Interviewer: What is the target, and where does the binder sit?

Designer: It is a MarR family DNA-binding transcriptional regulator from Staphylococcaceae. The site is a group of helices and adjoining loops, mixing nonpolar, polar and charged side chains.

Interviewer: The target sequence is: MADKDLIISIEKSIRYISVHVRAHGREILNEYEISPPQFVALQWVGDKEGITIGELSNRMYLAHSTTTDIVDKLENLQLIRRYKSEKDKRLVLVEMEPKGKEIIRKVIDKRISYIRDITAHLDEEQMIMLPELLESILRESEKLTHG

The starting design, a 79-residue minibinder, is: GLTPETVEEMAKEVMSEAYEALYSELGGDEDAFLEYLEEKLDEFVEEVAKEEPELREVAERHKEKSMEVARRMFFGIPR

How are mutants judged?

Designer: Each is compared with the reference, the best design so far. Structures and outcomes alike come from computer prediction, with no assay behind them.

Interviewer: What about Ala11Phe with Phe75His in the binder?

Designer: Ala11, in helix 1, grazes target Tyr61, and Phe75, in helix 3, rests against target Arg22. The mutant is a poorer predicted binder. It cannot be placed reliably, so contacts don't reveal which replacement hurts.

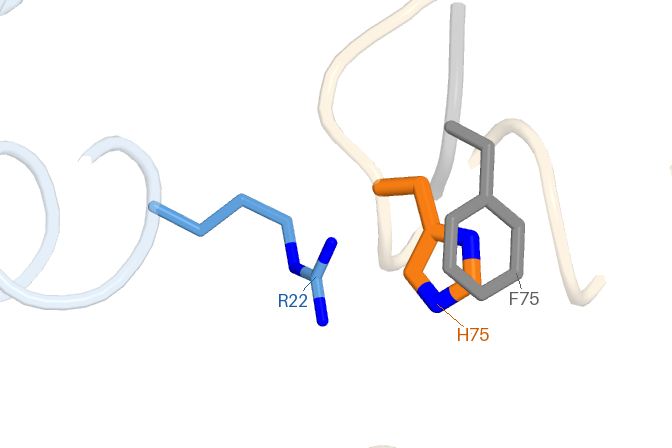
Phe75His beside target Arg22, with the old side chain gray, the new one orange and target residues blue. In every panel, a dashed line is a polar contact in that particular model; the discussion ignores those that don't recur across predictions.

Interviewer: And Ser16Asn?

Designer: Ser16, in helix 1, hydrogen-bonds to the target's Thr66 and Ala63 backbone. The replacement is predicted to weaken binding. The pose is uncertain, but asparagine may be too long to make those bonds.

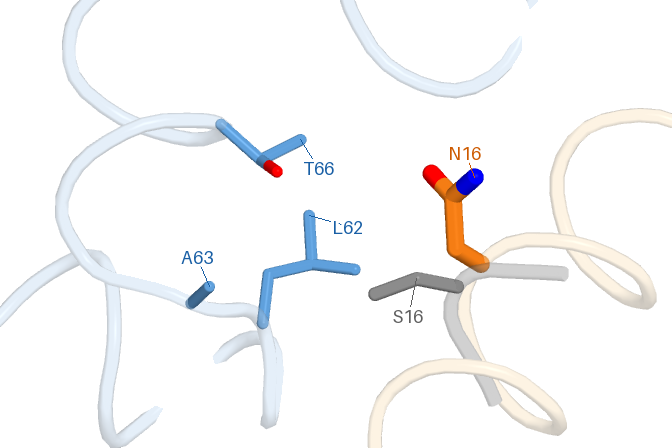
Ser16Asn with target Leu62, Ala63 and Thr66.

Interviewer: How does His62Ile with Ser66Trp fare?

Designer: Both helix 3 residues meet target Tyr61, His62 through a hydrogen bond. The modelled interaction gets much weaker. No dependable pose emerges; losing that bond or crowding the ring could be responsible.

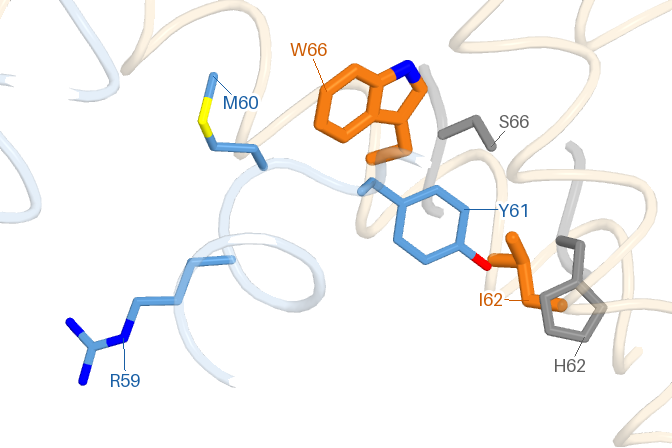
Ser66Trp and His62Ile with target Arg59, Met60 and Tyr61.

Interviewer: Glu30Leu with Val69Leu?

Designer: Glu30, in helix 2, forms salt bridges with target Arg22 and Arg26, while Val69, in helix 3, touches target Met60 and Tyr61. Predicted binding weakens. Without a trustworthy pose, lost charge and added bulk both remain suspects.

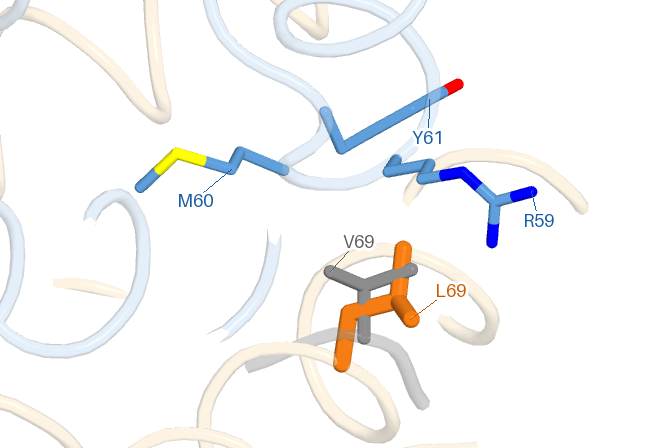
Val69Leu with target Arg59, Met60 and Tyr61.

Interviewer: What does Ser66Glu do alone?

Designer: Ser66 lies against target Tyr61. This mutant is a far poorer predicted binder. Its placement is unresolved, though burying a carboxylate beside the ring is plausibly costly.

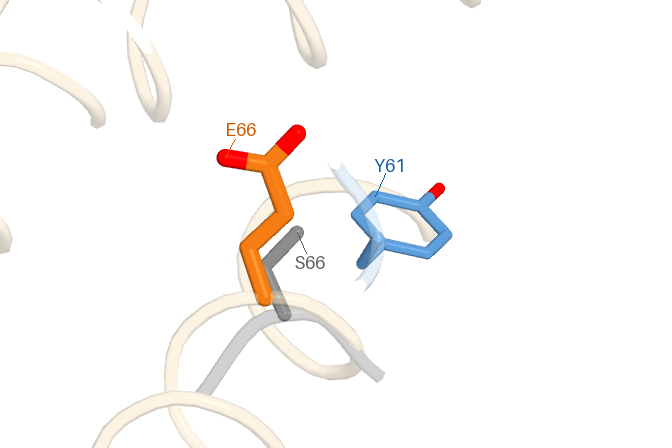
Ser66Glu with target Tyr61.

Interviewer: And Ser66Asp with Phe75Met?

Designer: The original residues touch target Tyr61 and Arg22, respectively. The modelled interaction gets weaker, again with no reliable pose. That fits a penalty for acid at binder position 66, but Met75 may contribute.

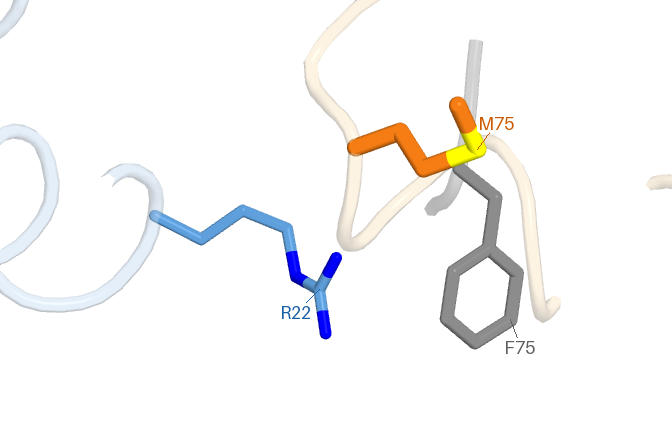
Phe75Met with target Arg22.

Interviewer: What happens with Met73Trp?

Designer: Met73, in helix 3, contacts target Val40 and Met60. The replacement is predicted to strengthen binding greatly, and this mutant becomes the reference. Trp73 lies against target Pro37, Met60 and Leu62, so its broad ring probably fills that nonpolar patch more completely. Binder Tyr19 also leaves target Leu62, gaining a hydrogen bond to Gln38 and contact with Thr66 and Ile70.

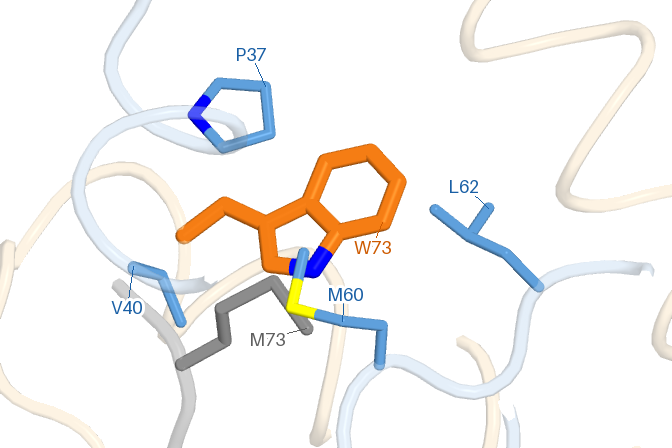
Met73Trp with target Pro37, Val40, Met60 and Leu62.

Interviewer: With Trp73 carried forward, what about Lys65Leu and Arg79Lys?

Designer: Lys65, in helix 3, leans on target Tyr61; Arg79, in the tail, has no lasting partner. Predicted binding is about the same, so neither is kept. Leu65 still touches Tyr61, and Lys79 forms a salt bridge with target Asp47, without evident net benefit.

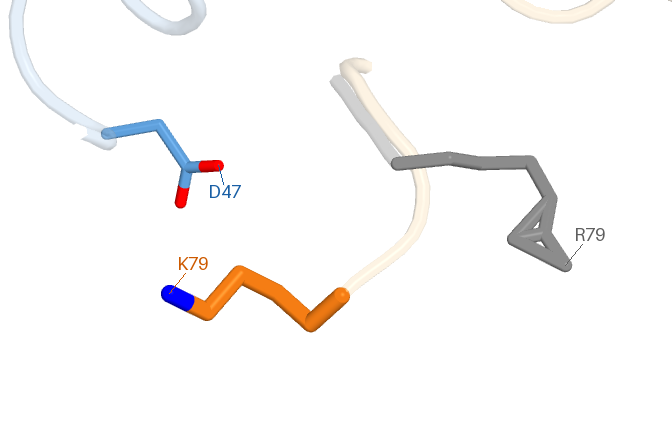
Arg79Lys near target Asp47, with the old binder laid onto the new pose.

Interviewer: Met15Leu with Ser66Tyr?

Designer: Met15, in helix 1, and Ser66 both adjoin target Tyr61. The modelled interaction holds level, and the reference stays. Both new residues contact Tyr61, and Leu15 adds target Leu62. Binder Lys12 trades target Asn58 and Tyr61 for Ala63, while binder Ser16 loses its bond to target Thr66. Gains and losses may cancel.

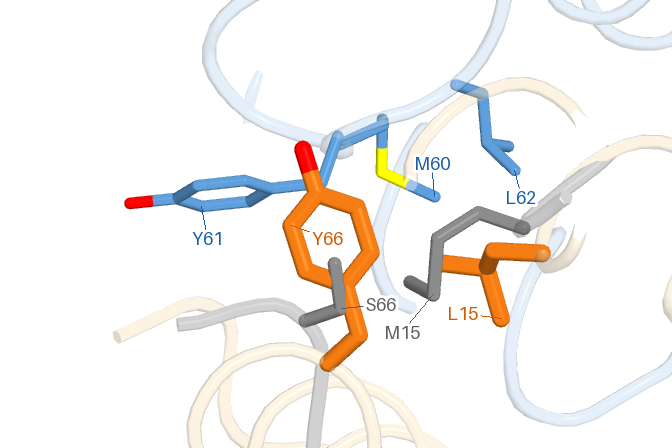
Met15Leu and Ser66Tyr with target Met60, Tyr61 and Leu62.

Interviewer: What about Glu30Gln?

Designer: In this reference, Glu30 pairs with target Arg26. Predicted binding hardly changes. Gln30 has no stable contact, suggesting that the salt bridge is dispensable here.

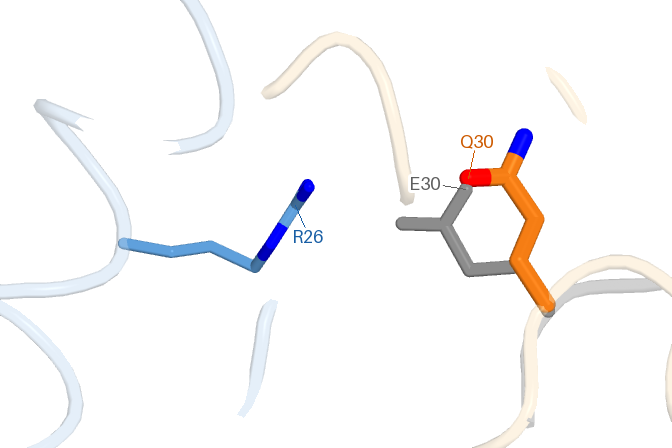
Glu30Gln with target Arg26.

Interviewer: And Leu22Met with Glu68Arg?

Designer: Leu22, in helix 1, touches target Pro37; Glu68, in helix 3, makes no persistent contact. The mutant is a comparable predicted binder and is set aside. Neither new residue steadily engages the target, although binder Glu8 now reaches target Tyr61. Both replaced positions seem peripheral.

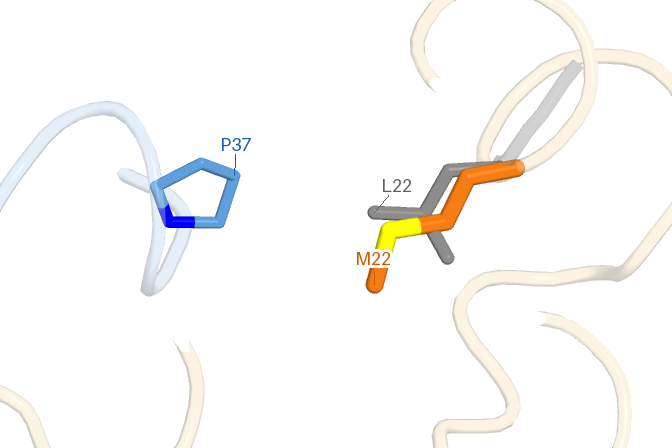
Leu22Met with target Pro37.

Interviewer: How does Tyr19Val fare?

Designer: Tyr19, in helix 1, contacts target Pro37, Thr66 and Ile70 and hydrogen-bonds to Gln38. The modelled interaction gets far weaker. Val19 only brushes target Pro37 and Leu62, while binder Leu22 loses target Pro37 and binder Trp73 loses target Met60. Valine lacks tyrosine's reach and hydroxyl, which probably help seat the neighbouring residues too.

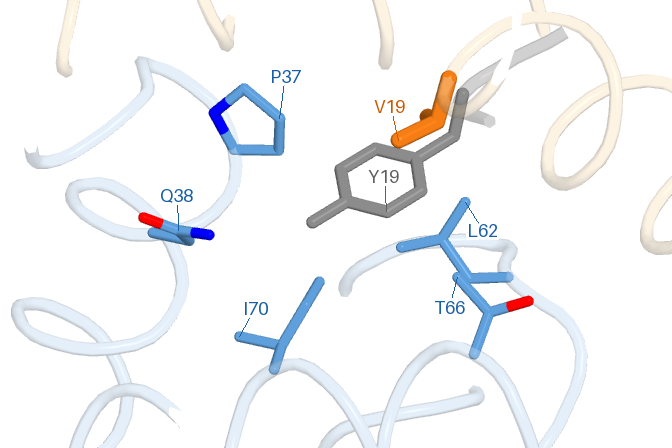
Tyr19Val with target Pro37, Gln38, Leu62, Thr66 and Ile70.

Interviewer: Lys12Arg?

Designer: Lys12, in helix 1, hydrogen-bonds to target Asn58 and lies along Tyr61 and Leu62. Predicted binding is essentially unchanged. Arg12 keeps those contacts and adds hydrogen bonds to target Ser57, which may merely replace bonds to water.

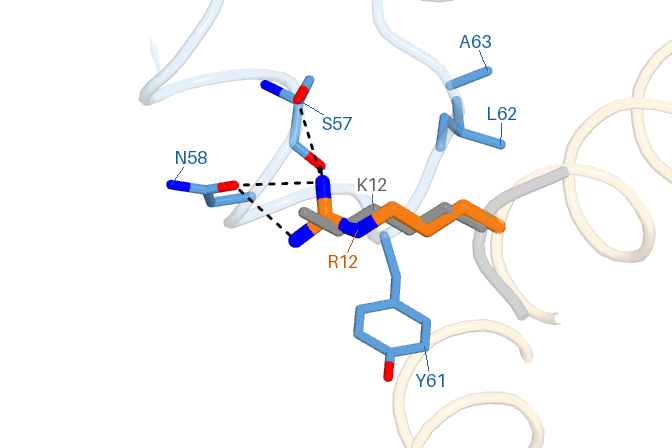
Lys12Arg with target Ser57, Asn58, Tyr61, Leu62 and Ala63.

Interviewer: What about Tyr23Thr with Arg79Lys?

Designer: Tyr23, in helix 1, meets target Ser35, and Arg79 has no regular partner. The modelled interaction stays similar, leaving the reference in place. Thr23 retains Ser35, Lys79 skims target Asp47, and binder Tyr19 gains packing against target Gln38. The ring at position 23 appears unnecessary.

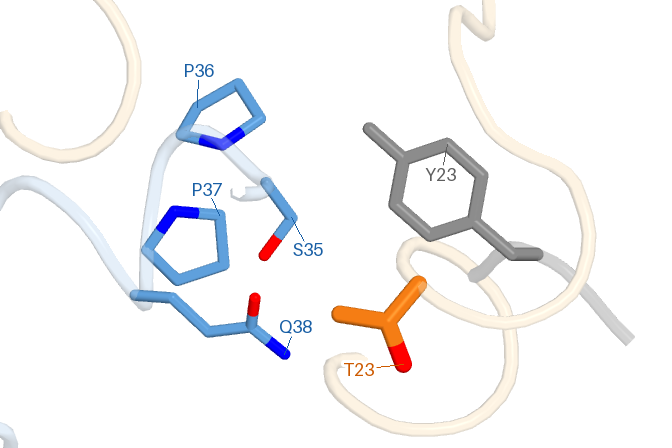
Tyr23Thr with target Ser35, Pro36, Pro37 and Gln38.

Interviewer: And Ser66Ala?

Designer: Ser66 sits against target Tyr61. This is an equivalent predicted binder. Alanine preserves the contact, so the serine hydroxyl probably contributes little.

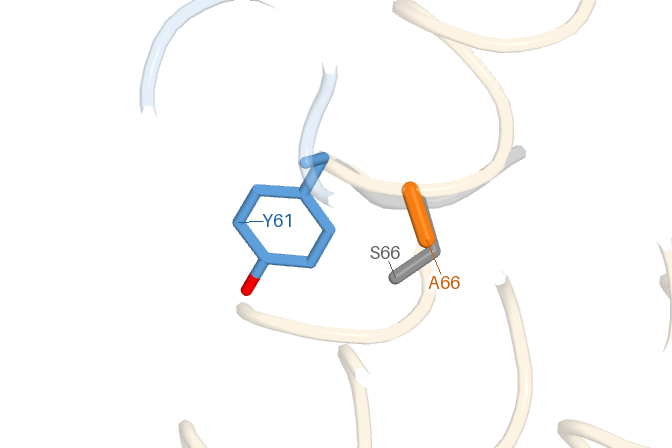
Ser66Ala with target Tyr61.

Interviewer: What does Phe74Arg do?

Designer: Phe74, in helix 3, rests on target Pro36. Predicted binding stays about level. Arg74 lies against target Arg22 despite their like charges; the contacts don't explain why this is tolerated.

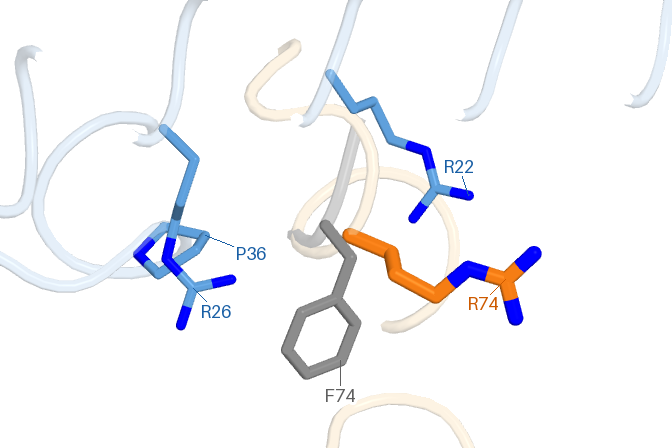
Phe74Arg with target Arg22, Arg26 and Pro36.

Interviewer: Ser66Leu with Phe75Ile?

Designer: Ser66 touches target Tyr61, and Phe75 target Arg22. The modelled interaction is much the same, so the reference still carries only Met73Trp. Both contacts persist, the Ile75 backbone hydrogen-bonds to target Arg111, and binder Met15 gains target Leu62. Binder His62 loses its bond to Tyr61, perhaps offsetting those additions.

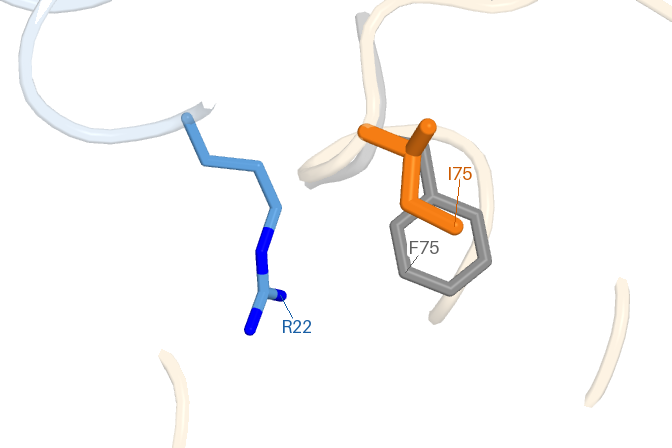
Phe75Ile with target Arg22.

Interviewer: And Phe75Leu with Pro78Leu?

Designer: Phe75 contacts target Arg22, and Pro78, in the tail, target Trp44. The mutant is a better predicted binder and becomes the reference. Leu75 gives up Arg22, and its backbone hydrogen-bonds to target Arg111, which binder Ile77 now touches. Leu78 nestles against target Gln43 and Trp44, with a backbone hydrogen bond to Gln43. Removing proline frees a backbone amide and may let the tail settle closer, but neither replacement is tested alone.

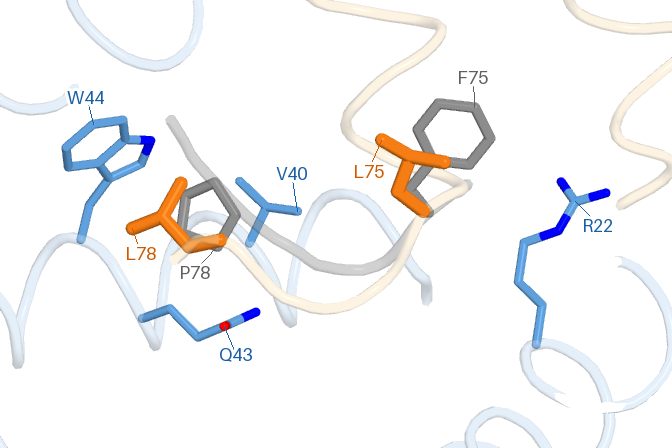
Pro78Leu and Phe75Leu with target Arg22, Val40, Gln43 and Trp44.

Interviewer: Which design is best overall?

Designer: The one carrying Met73Trp, Phe75Leu and Pro78Leu, a far better predicted binder than the start, with a confidently modelled interface. Its sequence is: GLTPETVEEMAKEVMSEAYEALYSELGGDEDAFLEYLEEKLDEFVEEVAKEEPELREVAERHKEKSMEVARRWFLGILR

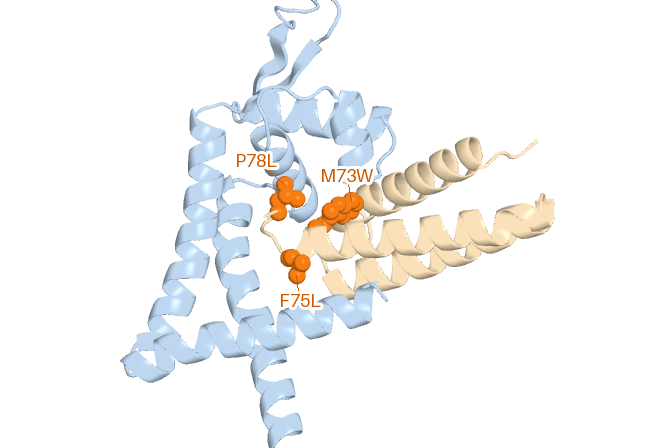
The final complex, with the target pale blue, the binder pale orange and the side chains from Met73Trp, Phe75Leu and Pro78Leu as orange spheres.

Interviewer: So what does this target want from a binder?

Designer: The predictions favor two large aromatics: tryptophan at binder position 73 over target Pro37, Val40, Met60 and Leu62, and tyrosine at 19 reaching target Gln38, Thr66 and Ile70. They also favor leucines at 75 and 78, as a pair, with backbone bonds to target Arg111 and Gln43. A small serine suits position 16, and either lysine or arginine serves at 12.

Binder Met15, His62, Lys65, Ser66 and Val69 surround target Tyr61. With Trp73 present, position 66 accepts alanine and, in paired replacements, leucine or tyrosine, so size alone is no barrier. Positions 23, 30 and 74 also seem tolerant.

The predictions argue against valine at 19, asparagine at 16, acids at 66, and Trp66 combined with Ile62, although all but the valine are tested only before Trp73 is introduced.